Engineer: The target is a transcriptional regulator: MGGLMHSTTTAFTHRGYLLNCAPARASDGSFQPYVVISRSSDGELVANRFFPSDLHFNDEDSAIAHARDWAVRWIDASSLTI

The starting binder is a nanobody, numbered sequentially along its chain: QVQLQESGGGLVQPGGSLRLSCAASGDTSGINVMGWYRQAPGHQRELVAVKFNEDFIGYTESVKGRFTISRDNARKMVYLQMNSLKPEDTAVYYCNAGRARDGLVILRENLYWGQGTQVTVSS

In silico complex, binder last:
Amino acid sequence: MGGLMHSTTTAFTHRGYLLNCAPARASDGSFQPYVVISRSSDGELVANRFFPSDLHFNDEDSAIAHARDWAVRWIDASSLTI
Amino acid sequence: QVQLQESGGGLVQPGGSLRLSCAASGDTSGINVMGWYRQAPGHQRELVAVKFNEDFIGYTESVKGRFTISRDNARKMVYLQMNSLKPEDTAVYYCNAGRARDGLVILRENLYWGQGTQVTVSS
Repeated sequence: MGGLMHSTTTAFTHRGYLLNCAPARASDGSFQPYVVISRSSDGELVANRFFPSDLHFNDEDSAIAHARDWAVRWIDASSLTI
Repeated sequence: QVQLQESGGGLVQPGGSLRLSCAASGDTSGINVMGWYRQAPGHQRELVAVKFNEDFIGYTESVKGRFTISRDNARKMVYLQMNSLKPEDTAVYYCNAGRARDGLVILRENLYWGQGTQVTVSS
């Protein structure tokens, strides 16, 4: 396995959901945030979120964080709605 | 109701190519997300490629540079061109389609699936 130098964590868990936040890569090398949300217990796909098309980040970690932060807030809000 | 039908799967040698097709029929108004997922035996279904409008195309890392998603709105078709195929690409490939609102697709409410087409990469 490679070391910590190449490893960028793109998947997270929150309240029983898996958040796959691997960004899309634009032609200019920048990163577009994107998230796929599934249920941890059975892998059932729950939602995809596409962010505004002009939202690009120069570094991968920023795009990941943006998508993760949105997904966490979305899950929290959806839990309140039942 | 939207119906999706995949075609184009098959058996191919490593290094080969396949083009998957997905035909959409029924009430396709508002469909702005189309994509491909795959599922190998004993694994969860995983994203392969997704296209949202003209501005967003996403691929899972293992297929970048080898697979290309495209869409023909006039024919109500989406395609997956698969080049440089590897044994690890072996799976049932599913087309999906959905209606995103503010970039969000909730799968149980706004996403439709085809029945799948088998792709087998073996020497």

Analyst: Every structure and binding outcome here is a computed prediction, not a measurement.

Engineer: The first round is G103A, in the binder's CDR3. The glycine makes a backbone hydrogen bond with target F50. Is predicted binding stronger or weaker?

Analyst: Weaker, so the starting design remains the running best. The variant has no reliable pose to read contacts from. The loop may need a backbone shape or a close fit that glycine allows.

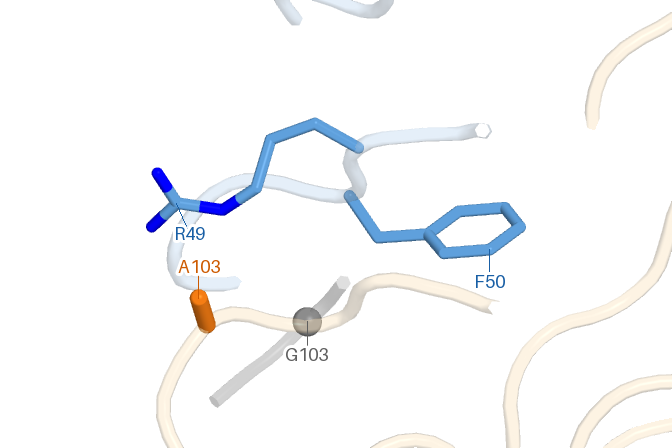
G103A laid onto the earlier design's pose, with the old residue gray, the new side chain orange and target R49 and F50 blue. The close-ups each come from a single predicted structure, whose polar contacts are dashed; the text follows the consensus of the predictions, so the two can differ.

Engineer: Binder L107, in CDR3, rests against target L45, V46 and A47 and shares a backbone hydrogen bond with V46. Does L107I compromise recognition?

Analyst: No, predicted recognition improves greatly, and this becomes the running best. Isoleucine keeps the same contacts, while binder L104 leaves target R49. Branching next to the backbone favors an extended chain, which may suit pairing with this target strand.

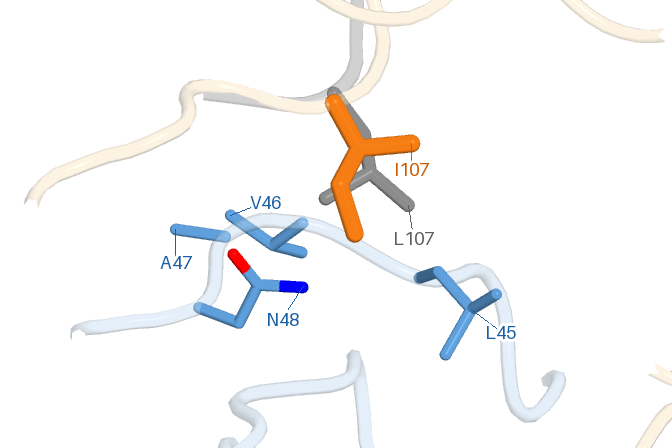
L107I beside target L45, V46, A47 and N48.

Engineer: In CDR2, binder F52 lies against target F50. Does F52L help or hurt?

Analyst: It hurts predicted binding, so F52 stays. Leucine still meets target F50, and binder L104 regains target R49, but binder W113 loses target L45. The shorter, branched side chain may fit less well here.

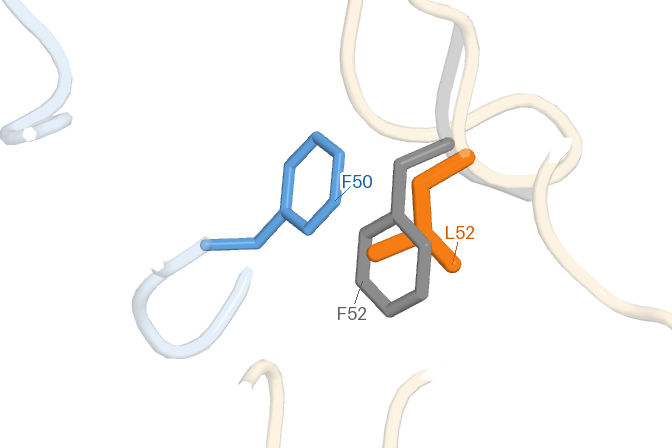
F52L beside target F50.

Engineer: Binder I106, in CDR3, contacts W74 on a target helix. Is I106G an upgrade or a downgrade?

Analyst: A large predicted downgrade, and it is dropped. The variant cannot be placed with confidence. Glycine probably both removes hydrophobic contact with the tryptophan and loosens the segment that pairs with the target strand.

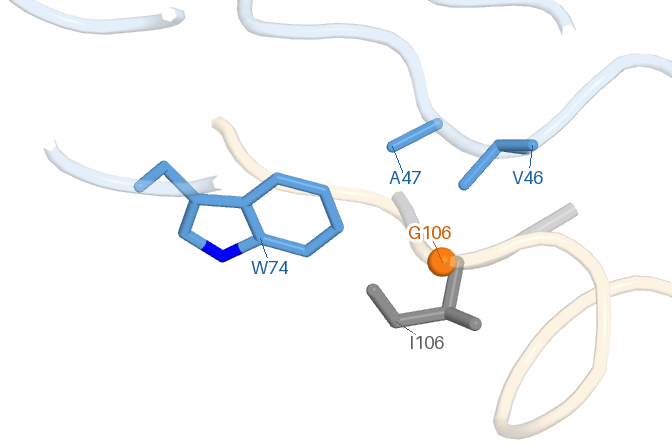
I106G with target V46, A47 and W74.

Engineer: Binder R108, also in CDR3, forms a salt bridge with target E44. Is binding stronger or weaker with R108T?

Analyst: It is predicted to be weaker, so arginine stays. Threonine makes no lasting target contact. Losing the charge pair may contribute, though threonine's own shape could matter too.

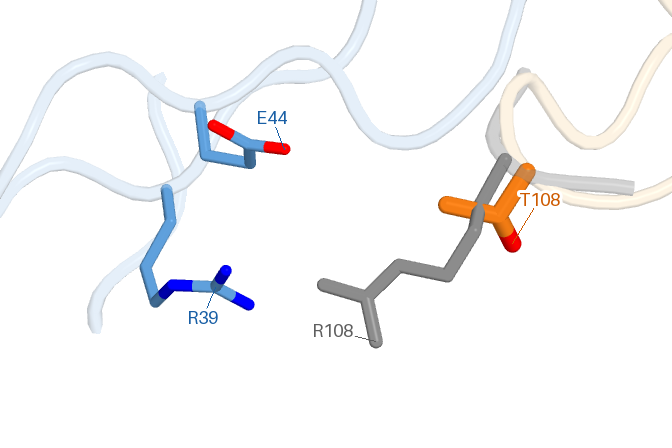
R108T with target R39 and E44.

Engineer: Binder G58, in CDR2, only grazes target A24. Does G58F compromise recognition?

Analyst: No, modelled recognition improves, and G58F joins L107I in the running best. The ring lies against target A22, P23, A24 and Y34, although binder D55 stops packing against target S53. Phenylalanine likely covers a largely nonpolar patch that glycine leaves open.

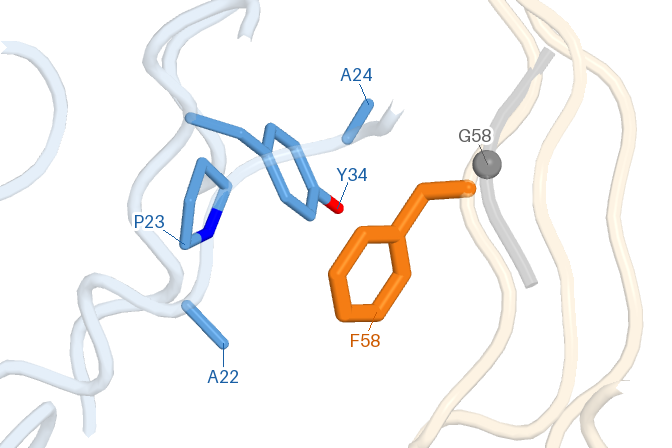
G58F with target A22, P23, A24 and Y34.

Engineer: Back to binder F52 and its contact with target F50. Does F52K help or hurt?

Analyst: Neither, by prediction, and the running best keeps F52. Lysine still lies against target F50, while binder V105 gains contact with that ring and binder D55 packs against target S53 again. Lysine's long, flexible hydrocarbon stem may replace the ring better than leucine does, though the two changes are made in different backgrounds.

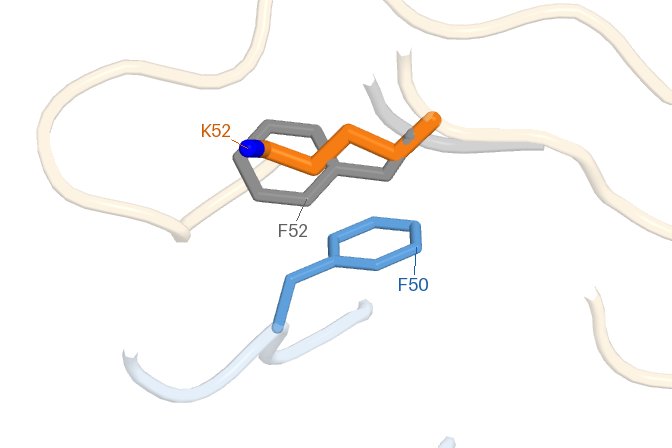
F52K beside target F50.

Engineer: Binder F58 now covers target A22, P23, A24 and Y34. Is F58D an upgrade or a downgrade?

Analyst: A predicted downgrade, so F58 stays. Aspartate keeps only target A24. In the binder's framework, Y37 loses its hydrogen bond to target N48, and Q44 and L47 lose target G43 and Y34, respectively. A short, charged group seems poorly suited to this nonpolar patch.

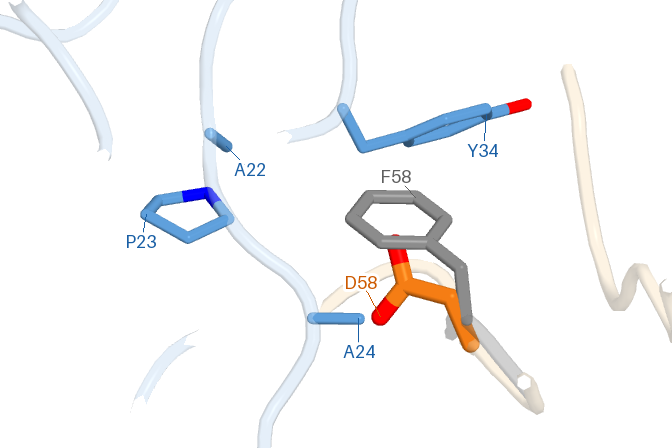
F58D with target A22, P23, A24 and Y34.

Engineer: Binder D55, in CDR2, has a hydrogen bond to target S53. Does D55N make binding stronger or weaker?

Analyst: Neither; predicted binding is about equal, and the change is not kept. Asparagine gives up that bond and only brushes target Q32, suggesting that neither the bond nor the charge contributes much.

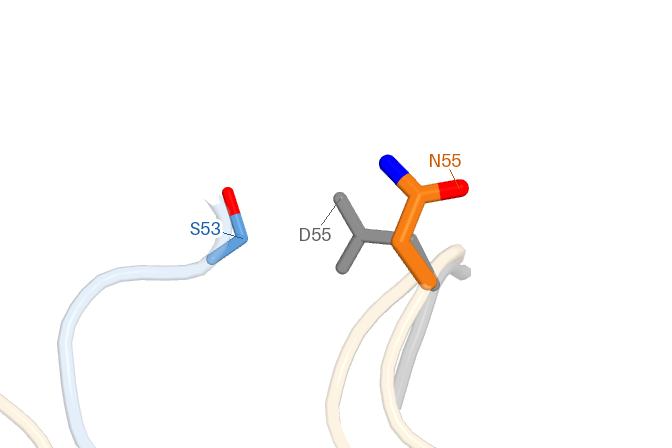
D55N near target S53.

Engineer: Its CDR2 neighbor F56 sits among target A24, Q32, Y34 and F50. Does F56W compromise recognition?

Analyst: Yes, predicted recognition suffers, so F56 stays. Tryptophan keeps target A24, Y34 and F50, trades Q32 for S53, and hydrogen-bonds to the backbone of target F51. Binder V50 loses target Y34. The larger ring may disturb the surrounding fit more than the new bond repays.

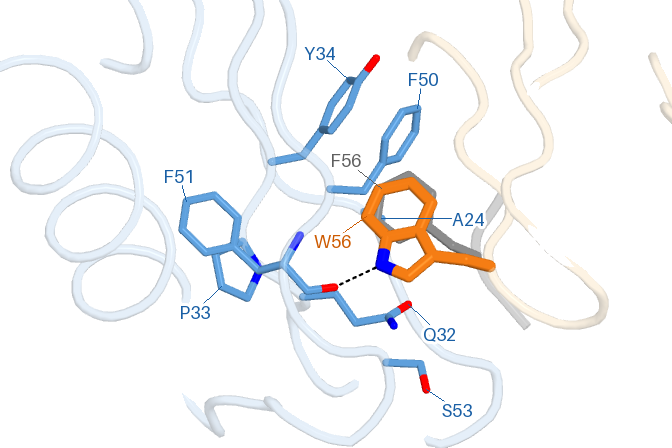
F56W with target A24, Q32, Y34, F50, F51 and S53.

Engineer: Binder L111, in CDR3, has no persistent contact with the target. Does L111S help or hurt?

Analyst: It helps predicted binding greatly, and L111S enters the running best. Serine has no persistent contact either, so the contacts do not explain the gain. An effect on the loop's shape or solvent exposure is possible.

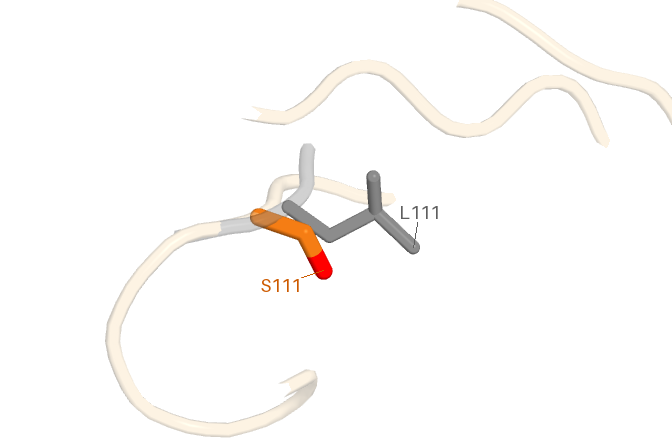
L111S, with no target residue near enough to be drawn.

Engineer: Back to binder R108 and its salt bridge with target E44. Is R108H an upgrade or a downgrade?

Analyst: Neither; it is a predicted sideways move, and R108 stays. Like threonine, histidine holds no stable target contact, so the lost bridge alone is unlikely to explain threonine's setback. Side-chain shape, or the presence now of binder S111, may make the difference.

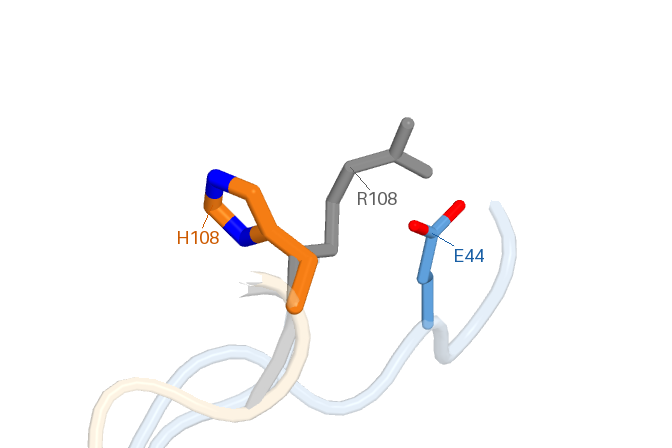
R108H near target E44.

Engineer: Take binder F56 again, against target A24, Q32, Y34 and F50. Is binding stronger or weaker with F56R?

Analyst: Much weaker in the prediction, and it is dropped. Arginine exchanges those contacts for target S53 and a hydrogen bond to the backbone of target F51. Binder V33 loses target F50, binder V50 loses target Y34, and binder F58 trades target A22 for F50. Together with the tryptophan result, this suggests a site suited to a nonpolar ring of phenylalanine's size.

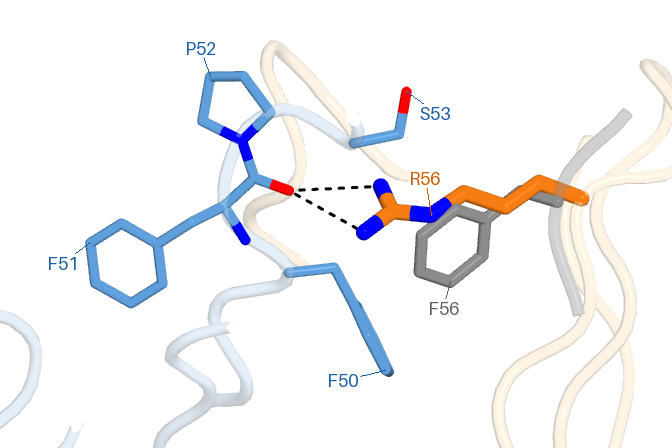
F56R, with the old binder laid onto the new pose, near target F50, F51, P52 and S53.

Engineer: Binder L104, in CDR3, leans on target W74. Does L104Y compromise recognition?

Analyst: Yes, computed recognition is worse, so leucine stays. Tyrosine reaches target R49, W70 and W74, and the backbone of binder G103 gains a hydrogen bond to target R49. The added contacts do not explain the decline; perhaps the bulkier, more polar side chain fits awkwardly.

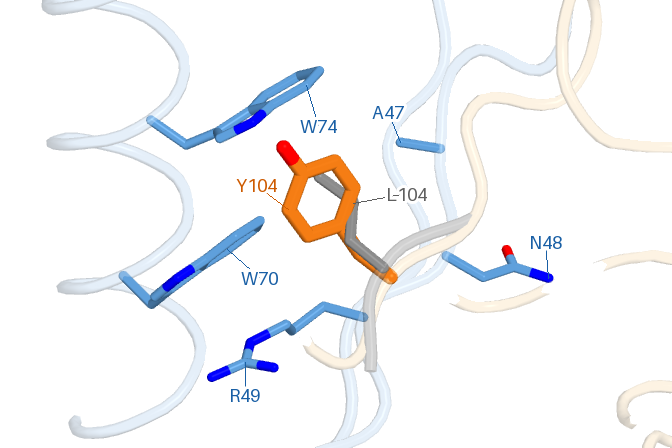
L104Y with target R49, W70 and W74.

Engineer: Starting from the same leucine on target W74, does L104D help or hurt?

Analyst: It hurts predicted binding badly and is not kept. Aspartate leaves target W74 and makes a backbone hydrogen bond with target F50. Binder D102 shifts from target R49 to P52 and S53, and binder Y37 and V105 lose their hydrogen bonds with target N48. A charge beside the tryptophan is probably unfavorable and disturbs the loop's pairing with the strand.

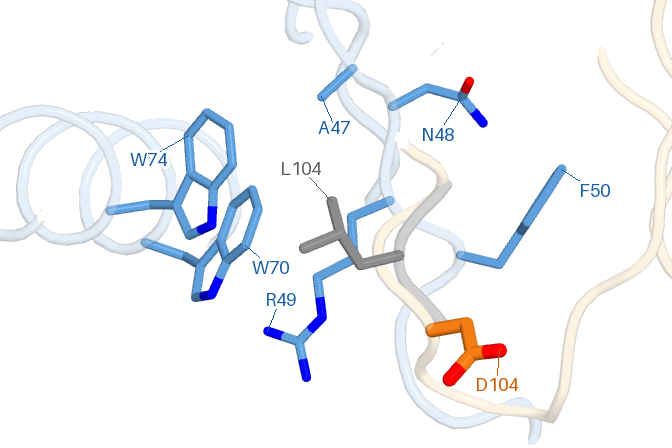
L104D with target N48, R49, F50, W70 and W74.

Engineer: In CDR1, binder V33 touches target F50. Is V33L an upgrade or a downgrade?

Analyst: A predicted downgrade, so valine stays. Leucine still touches target F50, but binder V50 loses target Y34. The extra length may nudge the neighboring packing apart.

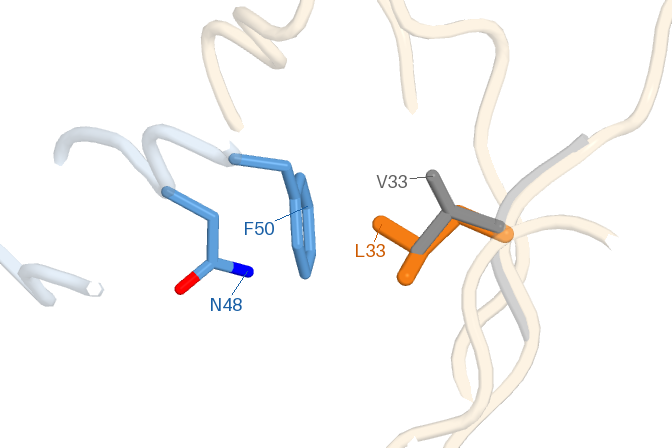
V33L with target N48 and F50.

Engineer: Which design is best overall?

Analyst: The one carrying L107I, G58F and L111S. It is predicted to bind far better than the start, with a confidently modelled interface. Its sequence is: QVQLQESGGGLVQPGGSLRLSCAASGDTSGINVMGWYRQAPGHQRELVAVKFNEDFIFYTESVKGRFTISRDNARKMVYLQMNSLKPEDTAVYYCNAGRARDGLVIIRENSYWGQGTQVTVSS

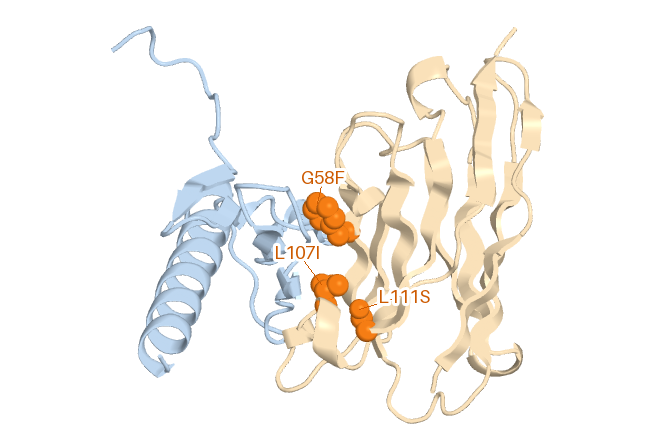
The final complex, with the target pale blue, the binder pale orange and the side chains that differ from the start as orange spheres.

Engineer: What does this target want from a binder?

Analyst: The predictions favor a CDR3 that pairs backbone to backbone with target V46, N48 and F50, through binder I107, V105 and G103. In that stretch they prefer glycine to alanine at 103 and isoleucine to leucine at 107, with aliphatic L104 and I106 against target W74.

They also favor closely fitted hydrophobic cover around target Y34 and F50, from binder V33, V50, F52 and F56, with F58 extending it to target A22 and P23. Binder framework residues Y37 and W113 rest on target L45. Away from these contacts, serine is preferred to leucine at binder 111, for unclear reasons.

The binder has some latitude: lysine at 52, asparagine at 55 and histidine at 108 are about neutral, though leucine at 52 and threonine at 108 are not. The predictions argue against arginine at 56, aspartate at 58 or 104, removing the side chain at 106, and extra bulk at 33, 56 or 104, even when it brings new contacts.